# Mutating a minibinder against a bacterial four helix bundle protein

A methionine begins the chain of the target, a bacterial four helix bundle protein, and offers a flexible, nonpolar side chain at the binding site. The rest of the site comprises the short loop that follows it and neighboring helical surfaces. The binder is a 66-residue minibinder with three helices. All structures and outcomes described here are predicted by a model, and none is measured in an experiment.

Target sequence: MEKIQRFEQLIAWQKAHAFVLEIYRITRDFPREEMYGMTNQLRRAAVSAPANIAEGFKRRSPQEKARFYNIAQASLEEARYYLILAGDLEFVVVPQALTNLADEVARLLSGLVTSVNDSQ

Starting binder sequence: SEEVSEEELEEIKEVAKIAFISVYQVRGDGELPTLSNVVSFAKAYAPDLNPEAMEKAAAEVVEEYQ

Co-folded model of the target and the binder:
């Protein structure tokens, strides 16, 4: 297998990035009064997940990798909460595919954290 | 344990592949994942899938790259 040199090659990053793209798509039509409220908060939390995966990839120590992957986990959970809220407030009918993608990212992050902790 | 459905078995095989690739990617040192590495990832990634079938699928993936 070829060595991985860039974070774009990580399955976890690819799925997290796809999640961010969908978040931007569905929030485009959120109420305009939410531009600096829920729309902003959801987008920020979503972006943080792949950003922290990318940063953790470049860290050398297992402890530093785990720290950034844990931040990505927490940010993803925050975004999942905002999706639930957006659906309950009827800003959007949250597509099942988007919920499934968030679940997959969460599971990939769990695997990454476990793998990094096992290497110690 | 109960018999694993065709659908669950297909999912287990896919999870084992994802686990193998992801462990290889996160280590970044060029070393191939061990069976233990793959099983640990797979358990964290998909804890509800049959564990004996998962270990077998993980072993097959690891063997494939040796």

Each mutant is made from, and compared with, the best design so far, called the incumbent. Mutations always refer to binder residues.

(1) F20L+Y45L replaces two aromatic residues with leucine. F20, in helix 1, rests against target M1, while Y45, in helix 2, lies against target R107 and L108 and hydrogen-bonds to R107 through its backbone. Predicted affinity is far lower. The mutant cannot be placed reliably on the target. Lost aromatic surface may be responsible, but the two effects cannot be separated.

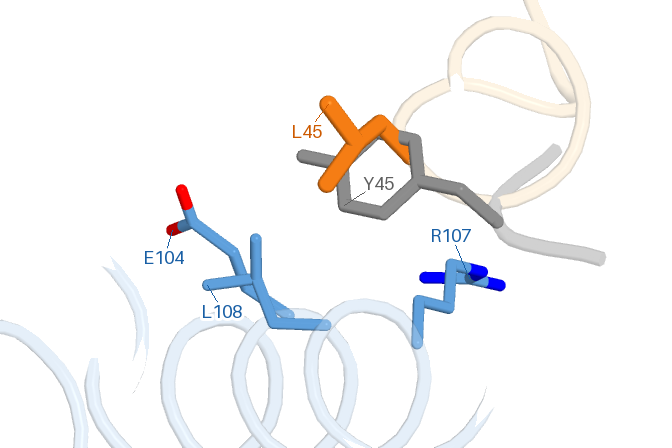
Y45L beside target E104, R107 and L108, with the old side chain in gray, the new one in orange and target residues in blue. The close-ups each come from a single predicted structure, whose polar contacts are dashed; the discussion ignores those that don't recur across predictions.

(2) S22T adds a methyl group to a helix 1 serine that grazes target I11, L108 and L112. Computed binding goes down. T22 does settle against L112, so the contacts do not explain the loss, although threonine's branching may suit the helix poorly.

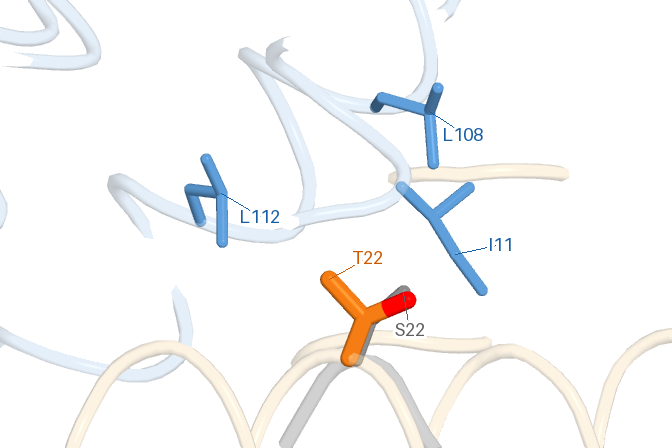
S22T with target I11, L108 and L112.

(3) S40Q+Y45N puts two amides into helix 2, where S40 hydrogen-bonds to target D118 and Y45 covers target R107 and L108. The pair is predicted to destabilize the complex greatly, and no dependable binding arrangement emerges. Asparagine is probably too small and polar to replace the ring, though the longer Q40 may also contribute.

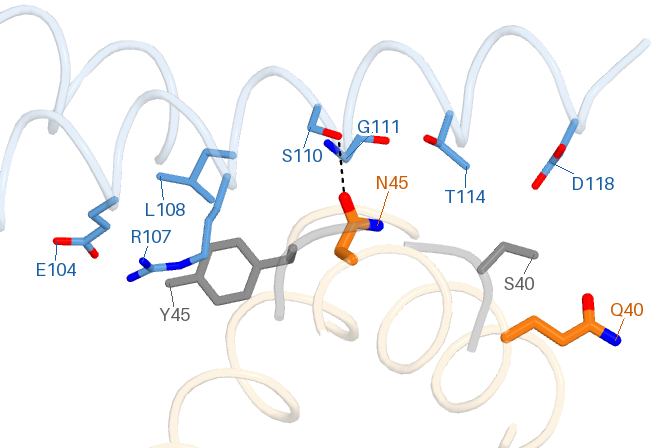
S40Q+Y45N with target residues including E104, R107, L108 and D118.

(4) S36K introduces a positive charge at a helix 2 position with no lasting target contact. The score is essentially unchanged. The lysine finds no steady partner either, which probably explains why, and the starting design remains the incumbent.

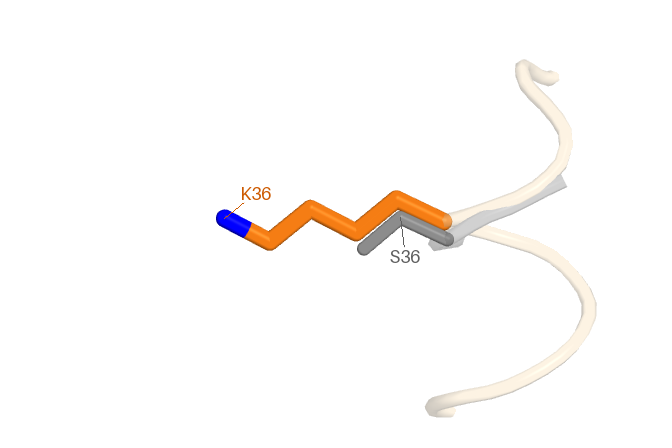
S36K, with no target residue near enough to draw.

(5) V26A trims a helix 1 valine that sits against target Y69 and L112. Computed binding goes up, and the mutant becomes the incumbent. A26 trades those contacts for a hydrogen bond from its backbone to target K65. Binder S36 now bonds to target D118 and binder S40 meets target T114 and D118, although binder Y24 leaves target K3. The smaller side chain may let both helices seat more favorably.

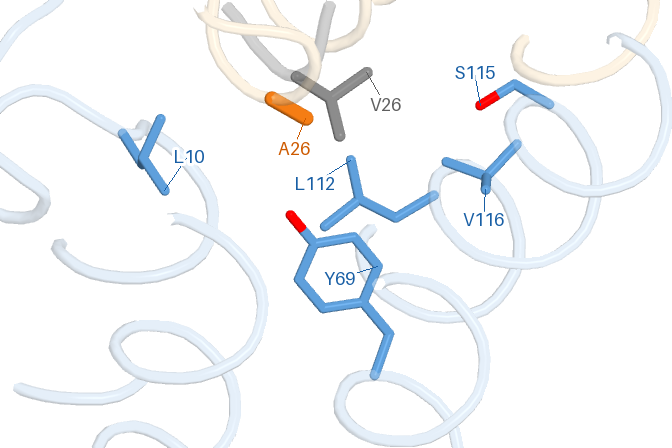
V26A among target L10, Y69, L112, S115 and V116.

(6) F41S removes a helix 2 ring that spans target L108, G111, L112 and S115. The mutant is far inferior by the score and has no well-defined position on the target. Because G111 has no side chain, it probably leaves a hollow that phenylalanine fills and a small, polar serine cannot.

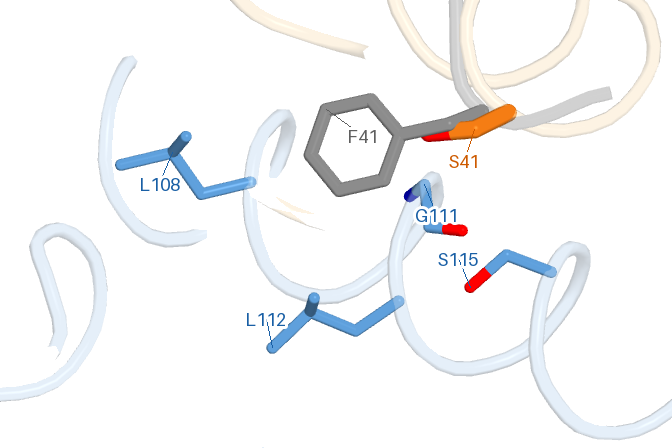
F41S with target L108, G111, L112 and S115.

(7) V23Y enlarges a helix 1 residue that only brushes target S115. Predicted affinity is lower. Y23 lies against target S115 and D118 and hydrogen-bonds to D118, and binder I21 and Y24 gain contacts at the target's N terminus. However, the bonds from A26 to target K65 and from S36 to D118 disappear, as does Y24's contact with target I4. The bulky ring seems to shift the binder out of a better seating.

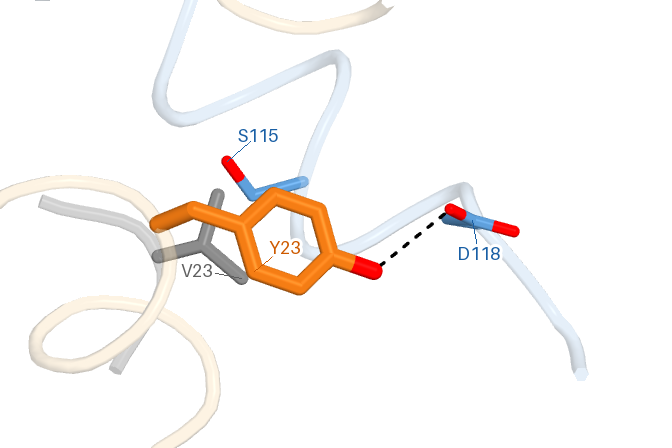
V23Y with target S115 and D118.

(8) G28L gives a side chain to a loop glycine in faint contact with target I4 and F57. The mutation is predicted to destabilize the complex, even though L28 reaches target F57 and K58. Glycine permits backbone angles that leucine disfavors, so strain in the loop may outweigh the added contact.

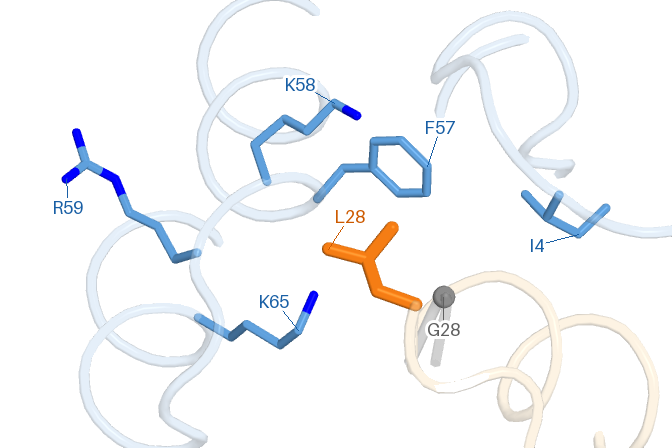
G28L near target I4, F57, K58, R59 and K65.

(9) Y24F+Y45S alters two tyrosines. Y24, in helix 1, touches target M1, E2 and I4 and hydrogen-bonds to the backbone of M1 and E2. Y45 covers target E104, R107 and L108, with bonds to E104 and R107. Computed binding falls sharply. F24 touches target M1, E2 and K3 without hydrogen bonds, and S45 retains only R107. The bonds from binder A26 and S36 also vanish. Either the missing hydroxyl at 24 or the missing ring at 45 could be costly.

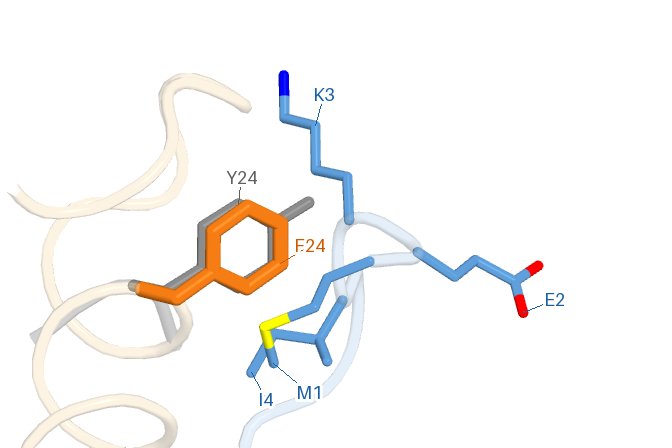
Y24F with target M1, E2, K3 and I4.

(10) F41R substitutes arginine for the ring over target L108, G111, L112 and S115. Predicted affinity is much lower, and the binder's placement becomes uncertain. Taken with F41S, this suggests that size alone is not enough, and that this largely nonpolar patch is a poor place to bury a charge.

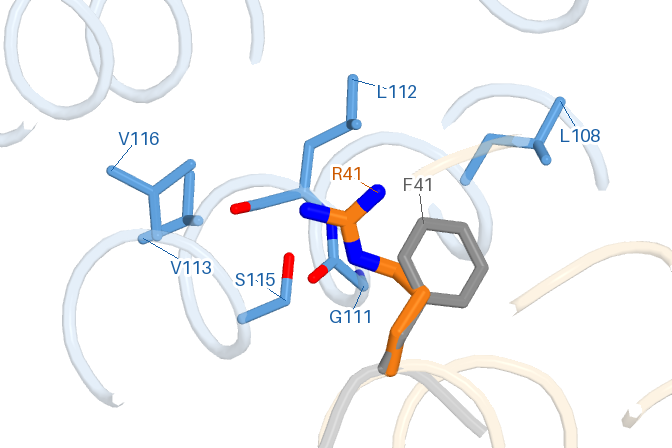
F41R laid onto the incumbent's pose, with target residues including L108, G111, L112 and S115.

(11) V23I+Y45I places isoleucine both at the valine skimming target S115 and at the tyrosine against target E104, R107 and L108. By the score, the result is far inferior, with no trustworthy bound structure. Isoleucine offers neither a flat ring nor a hydroxyl, making position 45 the likelier cause, but V23I is not tested alone.

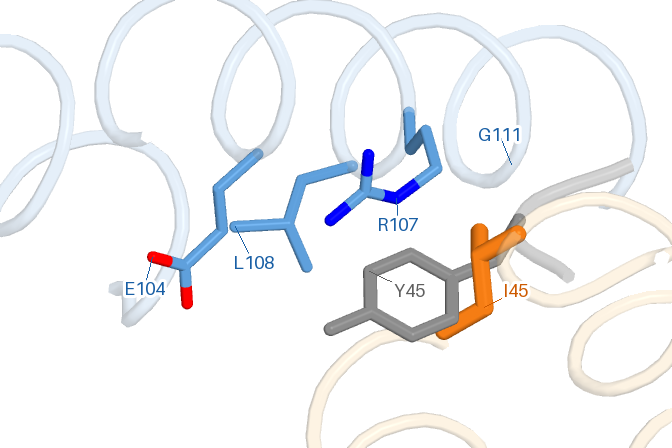
Y45I with target E104, R107, L108 and G111.

(12) Y24M replaces the tyrosine that touches target M1, E2 and I4 and bonds to the M1 and E2 backbone. Computed binding goes down. M24 touches only target M1 and makes no hydrogen bond. A rigid ring with a polar tip presumably holds the target's terminal loop better than a flexible chain does.

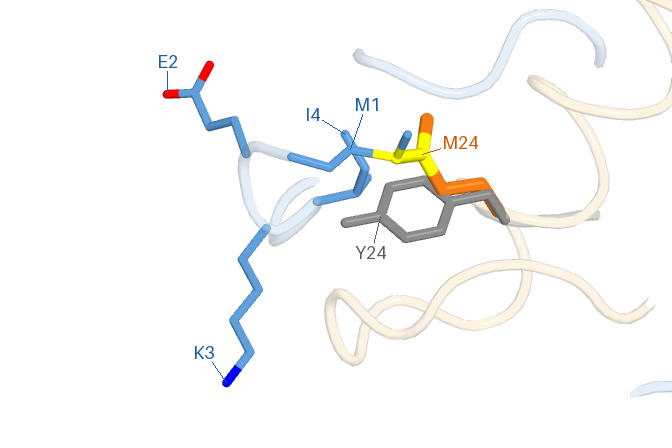
Y24M beside target M1, E2, K3 and I4.

(13) A26F+S36D changes the alanine whose backbone bonds to target K65 and the serine that bonds to target D118. The pair is predicted to destabilize the complex severely. F26 contacts target K65, Y69, L112 and V116, but both hydrogen bonds are gone, and helix 2 loses contacts with target S110, T114 and S115. The ring may wedge the proteins apart, and D36 may repel the like-charged D118.

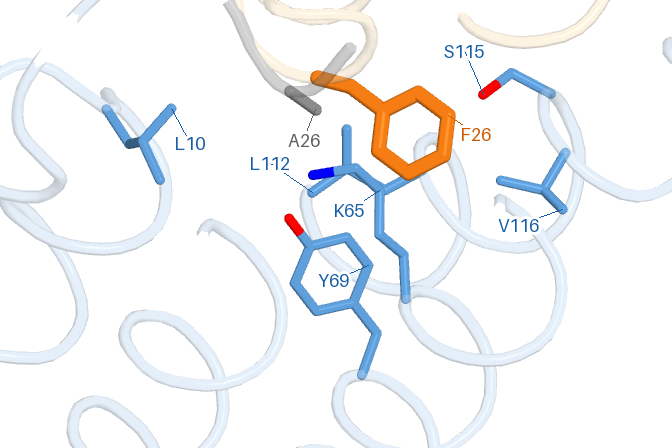
A26F among target residues including K65, Y69, L112 and V116.

(14) N37S+F41L shrinks two helix 2 residues. N37 lightly touches target S115, D118 and S119, while F41 covers the patch around target G111. Predicted affinity is far lower, and no reliable complex is modelled. Even a nonpolar leucine may be unable to match the ring's shape, although N37S could share the blame.

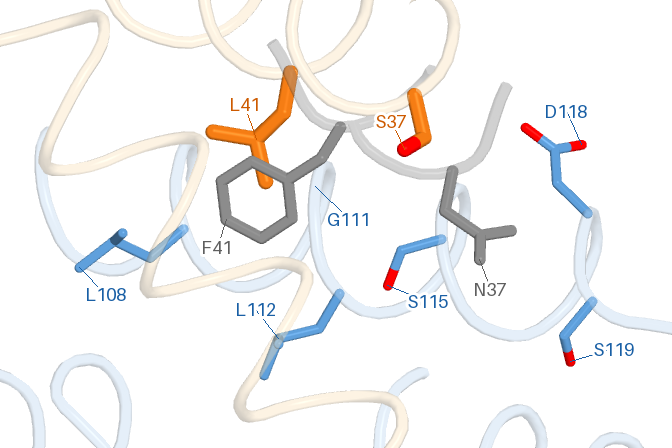
N37S+F41L with target L108, G111, L112, S115, D118 and S119.

(15) A44G removes a helix 2 methyl group that rests on target S110 and T114. This mutant is superior by the score and becomes the incumbent, with V26A retained. The backbone of G44 hydrogen-bonds to S110. Glycine usually costs helix stability, but a closer approach to the target may more than compensate here.

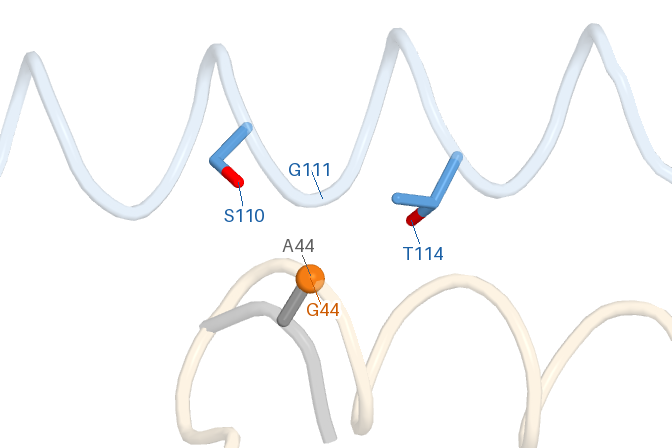
A44G with target S110, G111 and T114.

(16) V23L lengthens the valine in marginal contact with target S115. Computed binding holds about level, and the mutation is not kept. L23 only grazes target L112 and S115. Binder K43 gains a salt bridge to target D118 while F41 loses contact with S115, changes that may offset each other.

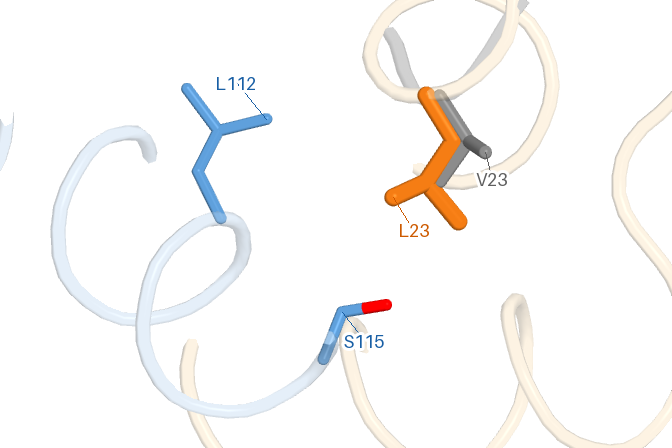
V23L with target L112 and S115.

(17) Y45E puts an acid in place of the tyrosine that bonds to target E104 and lies against E104, R107 and L108. Computed binding drops steeply, leaving no clear bound orientation. This single mutation shows that position 45 matters in its own right. Loss of the ring is a likely cause common to all its substitutions, and glutamate may additionally repel E104.

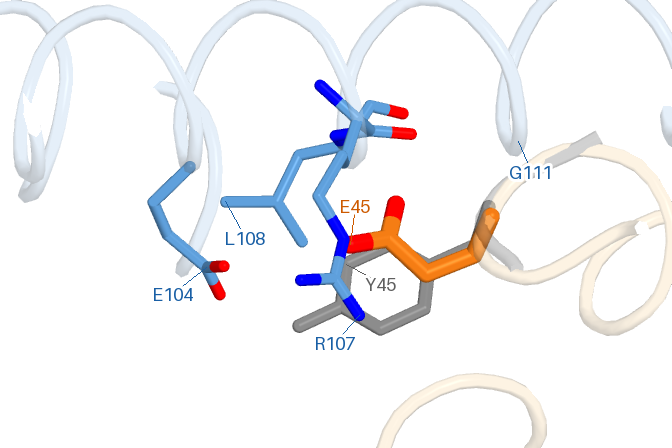
Y45E laid onto the incumbent's pose, with target E104, R107, L108 and G111.

(18) E11M removes a charge from a helix 1 position that makes no persistent target contact. Predicted affinity is about the same, and the incumbent stands. M11 also stays free of the target, so this position appears to contribute little to the interface.

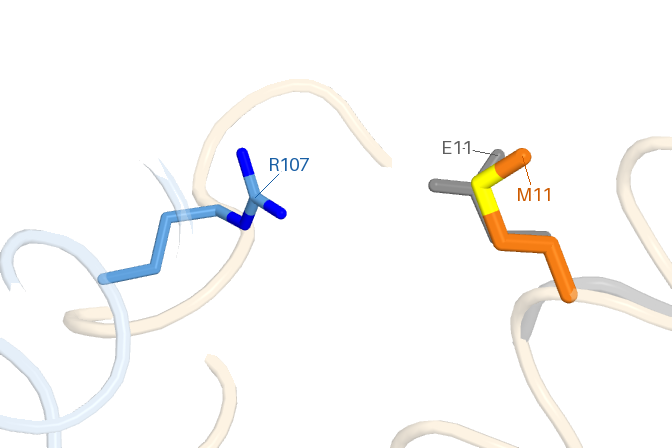
E11M with target R107.

(19) I18L+S36K alters a helix 1 isoleucine that brushes target L108 and the helix 2 serine bonded to target D118. The pair is predicted to stabilize the complex, and both mutations are kept. L18 nestles against target I11 and L108, while K36 lies along D118 and hydrogen-bonds to its backbone. Leucine's shape may fit the nonpolar patch better. S36K is neutral in mutant 4, but position 36 has no steady partner in that background, so neither mutation can take sole credit.

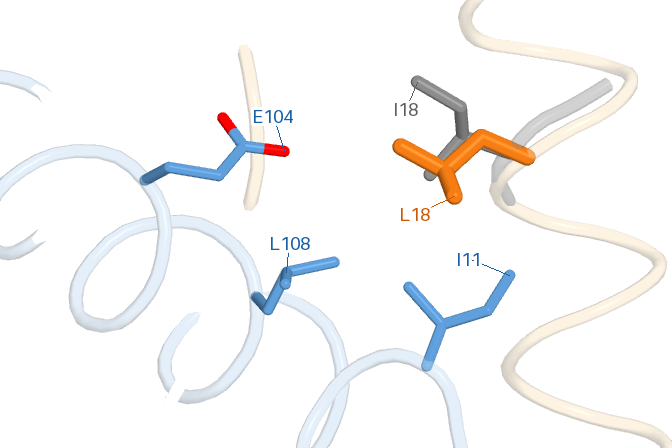
I18L with target I11, E104 and L108.

The best design overall is I18L+V26A+S36K+A44G. It is far superior to the starting design by the score, and its interface is predicted with confidence.

Final binder sequence: SEEVSEEELEEIKEVAKLAFISVYQARGDGELPTLKNVVSFAKGYAPDLNPEAMEKAAAEVVEEYQ

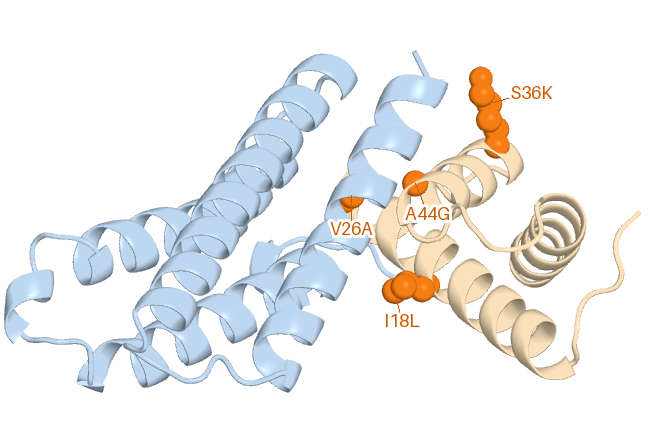
The final complex, with the target in pale blue, the binder in pale orange and side chains that differ from the start as orange spheres.

For this target, the predictions favor a binder built around aromatic residues: phenylalanine at 41 over target G111 and its neighboring leucines, tyrosine at 45 against target E104, R107 and L108, and tyrosine at 24 bonding to the target's N-terminal backbone. Binder F20, L32 and Y65 gather around target M1, and binder Q25 bonds to the backbone of target Q9 and I11, though none of these is mutated alone.

Around these anchors, the predictions favor small residues where the proteins seem to approach closely, alanine at 26 and glycine at 44, along with the combination of leucine at 18 and lysine at 36. They disfavor replacing the anchoring rings, especially with a charge at 41 or 45. They also disfavor threonine at 22, tyrosine at 23, leucine at 28 and probably bulk at 26, all of which make new local contacts in mutants whose predicted affinity is nonetheless lower.